# Editing a minibinder against a Bacteroidia cofactor biosynthesis domain

The surface this binder covers is a nonpolar patch of helix and strand with charged residues around its rim. It belongs to a dinitrogenase iron-molybdenum cofactor biosynthesis domain-containing protein from Bacteroidia. The minibinder has 71 residues and makes most of its contacts through its third helix.

Target sequence: MADKGFNIKVLVPTEDGFTISEQGIENAPYYLCYNISNRSYQLAEKHKAREIFNDKSENVTAINDIVIKLKIDFILCKTENNAVRCGFIKPQTNEINKMLNILIDMVDQKKELLFFNQ

Starting binder: QEVRFFFGGREYTVEEVIELLREAFPASRRREYRRYARRVRRLARVARSESERQILQLVIVAVLREARARQ

Folding the sequences together gives this model.
Amino acid sequence: MADKGFNIKVLVPTEDGFTISEQGIENAPYYLCYNISNRSYQLAEKHKAREIFNDKSENVTAINDIVIKLKIDFILCKTENNAVRCGFIKPQTNEINKMLNILIDMVDQKKELLFFNQ
Amino acid sequence: QEVRFFFGGREYTVEEVIELLREAFPASRRREYRRYARRVRRLARVARSESERQILQLVIVAVLREARARQ
């Protein structure tokens, strides 16, 4: 029942809550989890780096634990990290709100274009 | 060169995604399932750019989550 909403779950590393981090996935001070539907996005969870990482485990392992726990589908990051077990989407803009709207448009329009007009 | 998919924190091959689609669509939506399965196989084979692969990955996740939500 945890999957009743039809939302894509996107993790956004950020320094300021407004722009997508460029420091690599494991080096951001904050991680925002957004739910994206065909028509909107909502911030679902907000995590500080110190709430995620500890001194005794690799940061990538901690990121993977969040990916699994929250069922994250994609991370917005310019640099892929093969050790992280989710999809990567390279941002077209560093502005979080603009990039999330781009994703909404992609989902809404591309379902019809890719599967119908090809 | 095979497109790989991630869903719910796990990696899936194209054929494993097709099985996830099959499980997500009831008999009343079998025609939808067959359409999506056929197109996923075709698009995964011909996608050439990183952008095309990422779009396919994104759309498939959206389809899976929508189908599961309607069950």

All structures and outcomes here are computed, and the binding verdicts are predictions of interface quality untested by experiment. Each design modifies the running best, initially the starting binder. Edited residues are always the binder's, and the partners they touch are the target's.

## Design 1: V61->D

V61, on helix 3, rests against the target's I8, D73 and F74. As a result of V61->D, predicted affinity drops sharply.

No reliable pose emerges. Aspartate probably pays for burying a charge against I8 and F74, with the equally negative D73 next door.

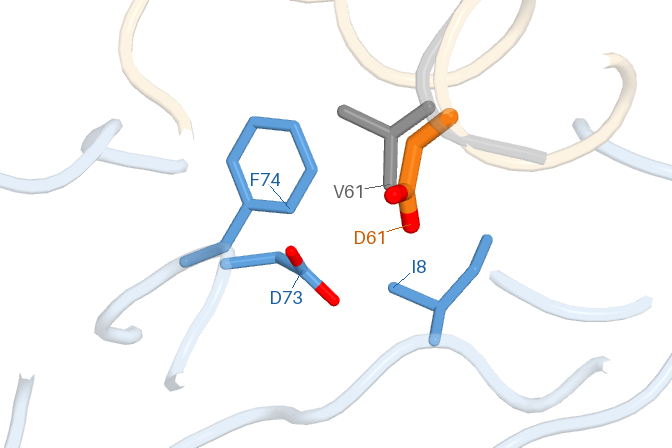
V61->D laid onto the earlier pose, with the old side chain gray, the new one orange and target I8, D73 and F74 blue. Here and below, any dashes link polar atoms that lie close in one sampled model; the text follows the consensus of the predictions, so the two can differ.

## Design 2: I55->V, V59->I, R65->D

Along helix 3, I55 touches target K110, and V59 touches K110, K111 and L114. R65 forms a salt bridge with D73 and hydrogen-bonds to the N7 and K71 backbones. With these edits, the modelled hold is much looser.

The complex cannot be placed confidently. The charge reversal facing D73 is the obvious suspect, though the conservative swaps may contribute.

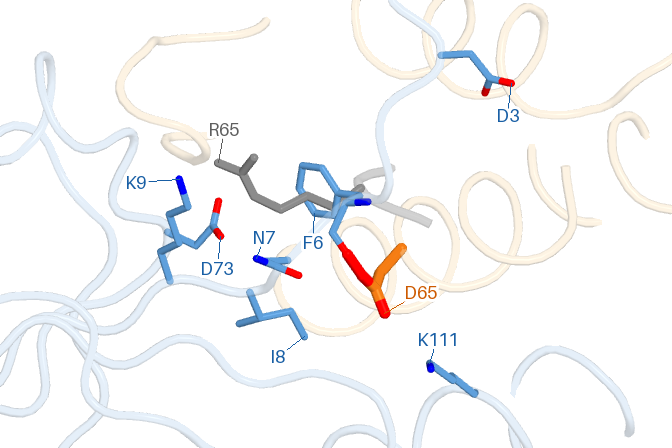
R65->D with target F6, N7, I8 and D73.

## Design 3: S49->R, Q57->N, A69->E

Loop residue S49 has no steady partner. On helix 3, Q57 lies against target F74 and A69 grazes G5. This variant is predicted to be on par with the running best.

N57 keeps F74, R49 stays free and E69 only brushes K4 and N7. Binder E11 gains a salt bridge to target R85 while binder E50 loses one to K90, so the changes may cancel. The starting binder stays.

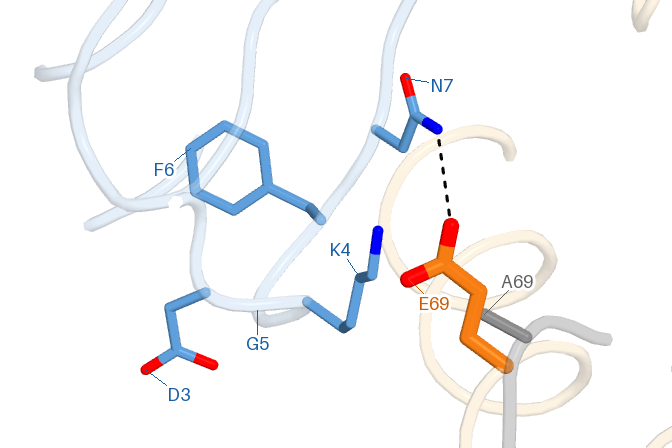
A69->E with target K4, G5 and N7.

## Design 4: V46->A, Q57->N, L58->F

V46, on helix 2, makes no lasting contact. Q57 touches target F74, and L58 sits among I8, F74, M106 and V107. The predicted verdict is an improved binder, and all three edits carry forward.

The pose shifts, and F58 reaches I36, I89 and L103 while keeping I8, F74 and V107. A46 remains free and N57 stays on F74. Better filling of the hydrophobic pocket is the likeliest explanation, although the ring is not tested alone.

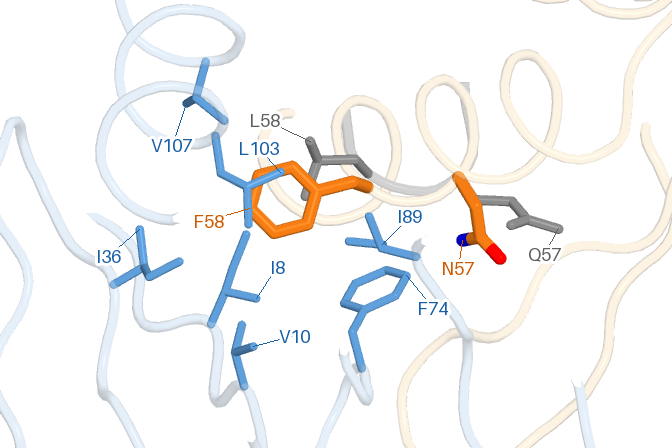
L58->F and Q57->N with target I8, I36, F74, I89, L103 and V107.

## Design 5: Q54->E, E66->R, A69->L

On helix 3, Q54 hydrogen-bonds to target E80 and the K90 backbone and leans on F88 and I89. E66 grazes target F6, and A69 grazes K4 and G5. After these edits, computed affinity falls steeply.

In a shifted pose, R66 gains contacts including a salt bridge to E112, and L69 meets target F6. However, E54 puts a like charge beside E80, and binder A62 loses V107. Extra contacts do not guarantee a better prediction.

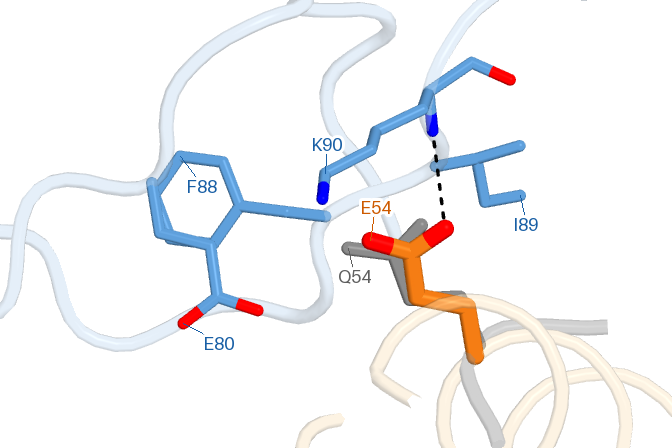
Q54->E with target E80, F88, I89 and K90.

## Design 6: Q54->E

Here Q54, the partner of target E80, F88, I89 and K90, changes alone. The predicted effect is a looser hold.

The binder shifts, and E54 keeps F88 and the K90 backbone but loses I89. Trading a hydrogen bond to E80 for repulsion plausibly hurts in this setting. The drop is smaller than in design 5, suggesting that the other edits there add to the cost.

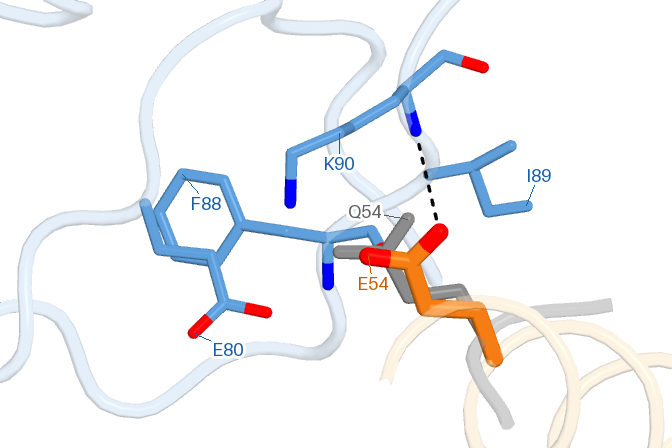
Q54->E alone, with target E80, F88, I89 and K90.

## Design 7: R65->W

In the running best, R65 touches target F6, bonds to the N7 backbone and pairs with D73. The variant is expected to bind more loosely.

The pose moves, and W65 keeps only the F6 contact. A neutral ring cannot replace the salt bridge, which fits design 2 in suggesting that this spot prefers positive charge.

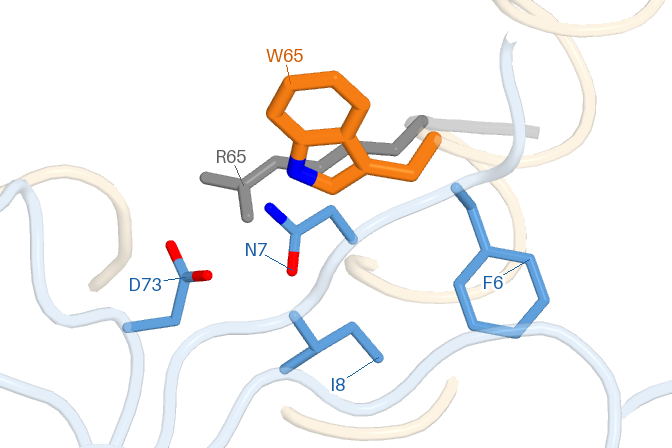
R65->W with target F6, N7, I8 and D73.

## Design 8: E50->K, Q54->L, F58->D

E50, on helix 3, lies against the like-charged target E80. Q54 bonds to E80 and K90, and F58 fills the pocket around I8, F74 and L103. The computed verdict is a severely impaired binder.

There is no dependable pose. Lysine might suit E80, but any benefit is probably swamped by putting aspartate in a greasy pocket and removing Q54's hydrogen bonding.

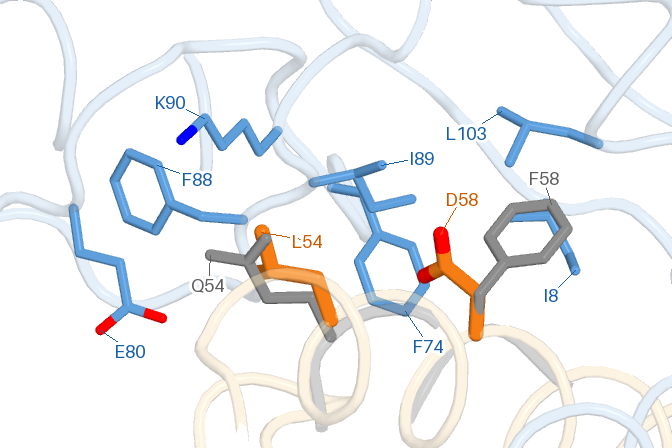
F58->D and Q54->L laid onto the earlier pose, with target I8, F74, E80, I89 and L103.

## Design 9: V3->F

V3 sits in a loop near the binder's N terminus, without a steady target partner. With V3->F, predicted affinity holds.

F3 finds no partner either, which may explain the tolerance. The pose shifts, with binder V59 gaining K110 and binder F6 losing R85. The edit is not kept here.

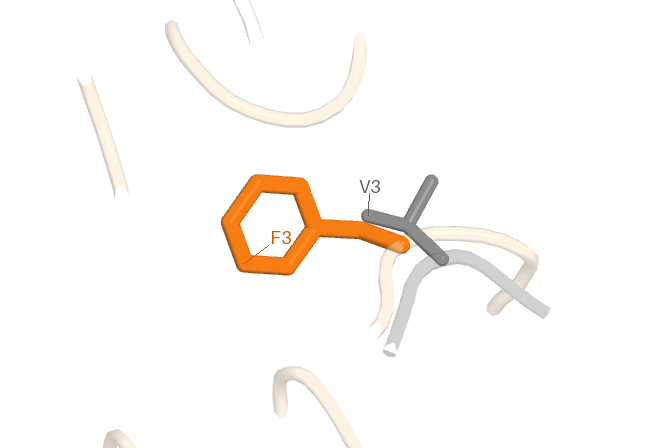
V3->F, with no target residue near enough to draw.

## Design 10: V3->P, I55->F, F58->L

V3 is free, I55 touches target M106 and F115, and F58 occupies the pocket. These changes leave the modelled hold far looser.

P3 stays free and, in a shifted pose, F55 touches K110 instead. L58 reaches only F74, M106 and V107. Emptying part of the pocket is a likely cost, though the other edits cannot be cleared.

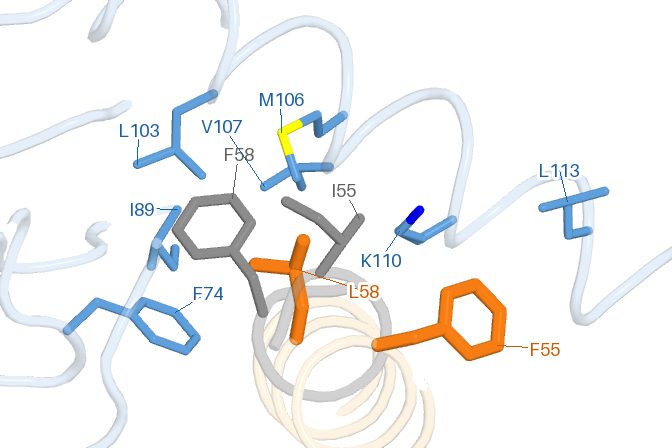
F58->L and I55->F with target F74, I89, L103, M106, V107 and K110.

## Design 11: A62->V

A62, on helix 3, touches target F6 and V107. This variant is predicted to be tighter and becomes the running best.

V62 keeps both partners and adds K110. As the pose shifts, binder F58 loses I8, while binder F7, G8 and G9 engage target I72 and D73. Those loop-side contacts also appear in designs 5 and 6, so they cannot be the whole story. The larger side chain may simply fit more snugly here.

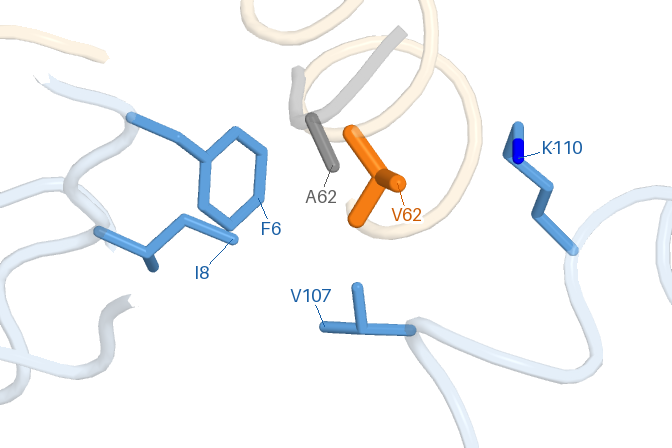
A62->V with target F6, I8, V107 and K110.

## Design 12: E11->K, F58->L, R65->W

E11, on strand 2, forms a salt bridge with target R85. F58 fills the pocket, and R65 pairs with D73. The prediction is a badly impaired binder.

No convincing pose is found. The edits remove both salt bridge partners and shrink the pocket residue, so several costs probably add up.

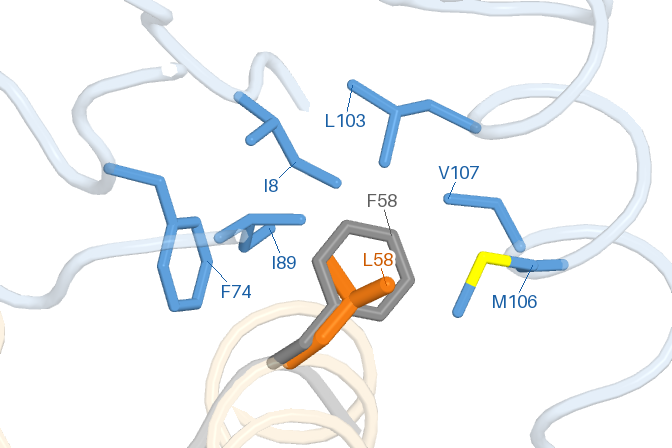
F58->L with target I8, F74, I89, L103, M106 and V107.

## Design 13: E52->R, Q54->R, A69->E

On helix 3, E52 skims target Q118 and A69 skims K4, while Q54 contacts E80, F88 and K90. As a result of the edits, expected affinity decreases greatly.

R52 has no steady partner and E69 meets target F6. R54 pairs with E80 but loses the K90 backbone bond. Meanwhile binder R53 loses its own bridge to E80, and N57 leaves F74. The new ion pair may merely displace an existing one.

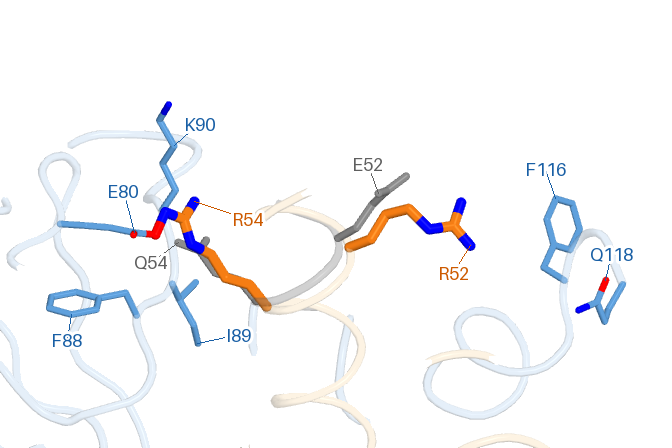
Q54->R and E52->R with target E80, F88, K90 and Q118.

## Design 14: R35->Q

R35, on helix 2, makes only glancing contact with target F115. The predicted hold is neither tighter nor looser, and the edit is left behind.

Q35 settles against F115, but this peripheral contact apparently matters little.

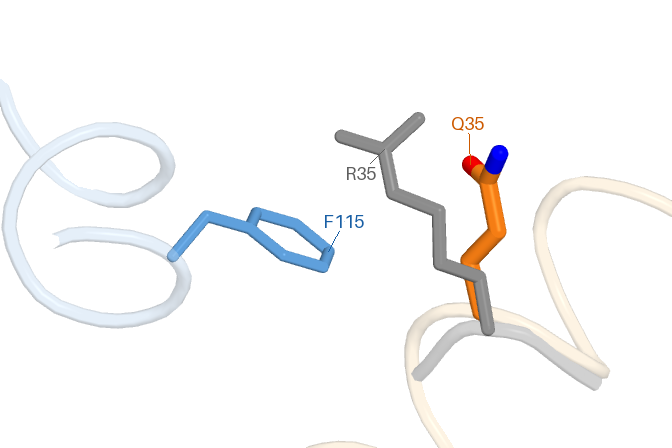
R35->Q with target F115.

## Design 15: G8->W

Loop residue G8 hydrogen-bonds through its backbone to target D73. This variant is modelled as far looser than the running best.

W8 still bonds to D73, but binder F7 loses D73, G9 loses its backbone bond to I72, and Q54 loses K90. New backbone bonds to R85 and G87 do not appear to compensate. The turn may need glycine's small size or flexibility.

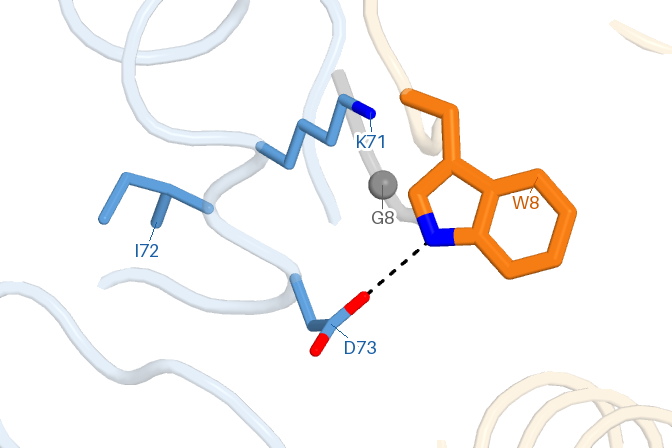
G8->W with target K71, I72 and D73.

## Design 16: V3->F, Q54->E, V62->A

V3 has no partner, Q54 contacts target E80, F88 and K90, and V62 touches target F6, V107 and K110. The computed verdict is an improved binder, so this becomes the running best.

F3 stays free, E54 adds I89 despite sitting near E80, and A62 keeps V107 and K110. Binder F6 regains G87, R35 settles on F115 and R39 bonds to the L114 backbone.

The contacts do not fully explain this. Earlier, V3->F alone is neutral, Q54->E alone is unfavorable, and valine beats alanine at 62. The gain belongs to the combination.

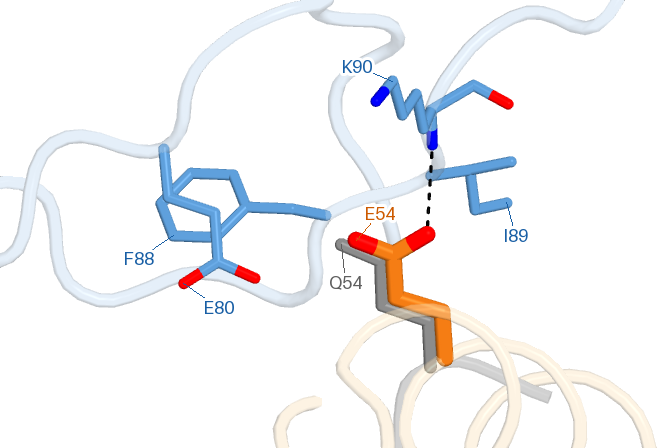
Q54->E with target E80, F88, I89 and K90.

## Design 17: I60->W

I60, on helix 3, lies against target L114. With I60->W, predicted affinity plunges.

No trustworthy pose remains. Tryptophan may be too bulky, either for the interface or for the binder's own packing.

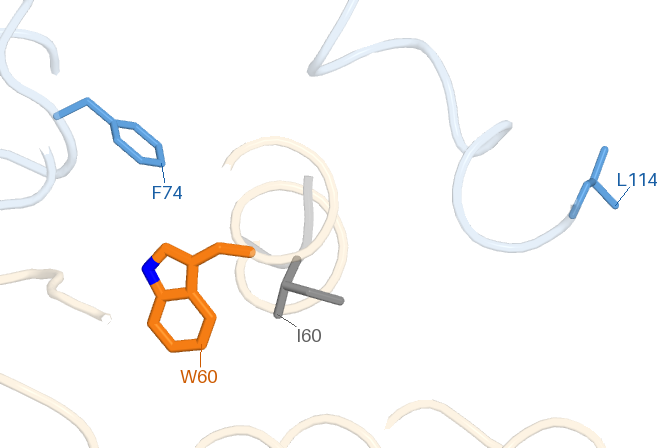
I60->W with target F74 and L114.

## Design 18: Y36->L, N57->L, E66->R

Y36, on helix 2, covers target L114 and F115. N57 touches F74, and E66 touches target F6 and forms a salt bridge with K110. The expected hold is much looser.

The variant has no well-defined pose. Arginine facing K110 and the loss of the tyrosine ring are plausible causes, but cannot be separated from N57->L.

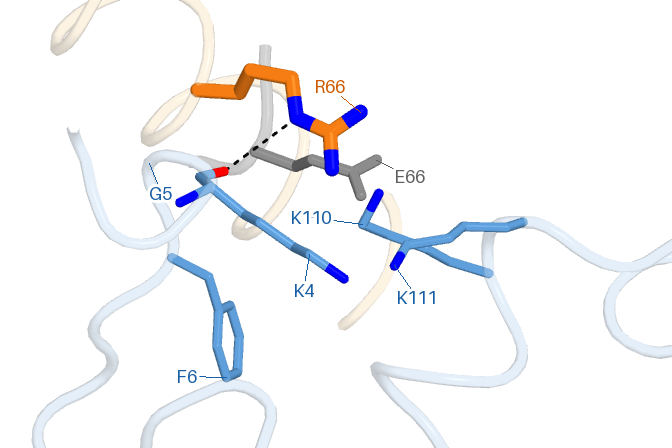
E66->R with target F6, K110 and K111.

## What this target wants

The overall best is design 16, which carries V3->F, V46->A, Q54->E, Q57->N and L58->F. Its modelled interface is confident, and it is predicted to bind far better than the start.

Final binder: QEFRFFFGGREYTVEEVIELLREAFPASRRREYRRYARRVRRLARAARSESEREILNFVIVAVLREARARQ

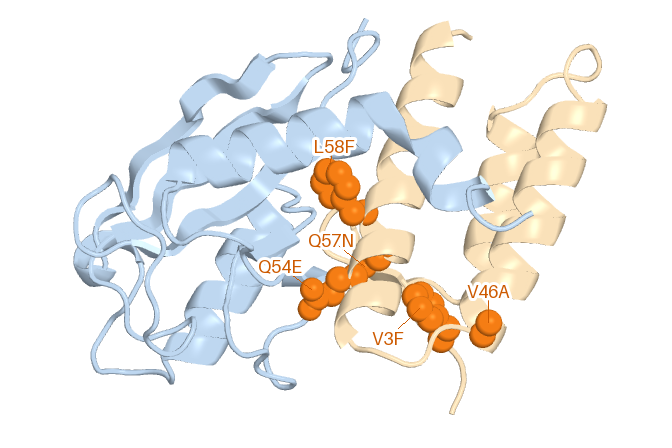
The final complex, with the target pale blue, the binder pale orange and side chains that differ from the start as orange spheres.

The predictions favor a hydrophobic face on helix 3. At its center, phenylalanine at binder position 58 fills the pocket of target I8, F74, I89, L103, M106 and V107, though it is only tested alongside other edits. Position 61 suits a small nonpolar residue, 62 takes alanine or valine depending on context, and 60 prefers isoleucine to tryptophan. Binder Y36, R39 and L43 cover the target's L114 and F115 region.

At the rim, the predictions favor arginine at 65 facing target D73, and glycine at 8. Glutamates at 11 and 66, facing target R85 and K110, look worth keeping, on evidence from combined edits only. Position 54 takes glutamine or, in the right company, glutamate, with both bonding to the K90 backbone.

They argue against burying acids in the nonpolar patch, crowding positions 8 and 60, breaking the salt bridge to D73, and assuming that single edits will add up.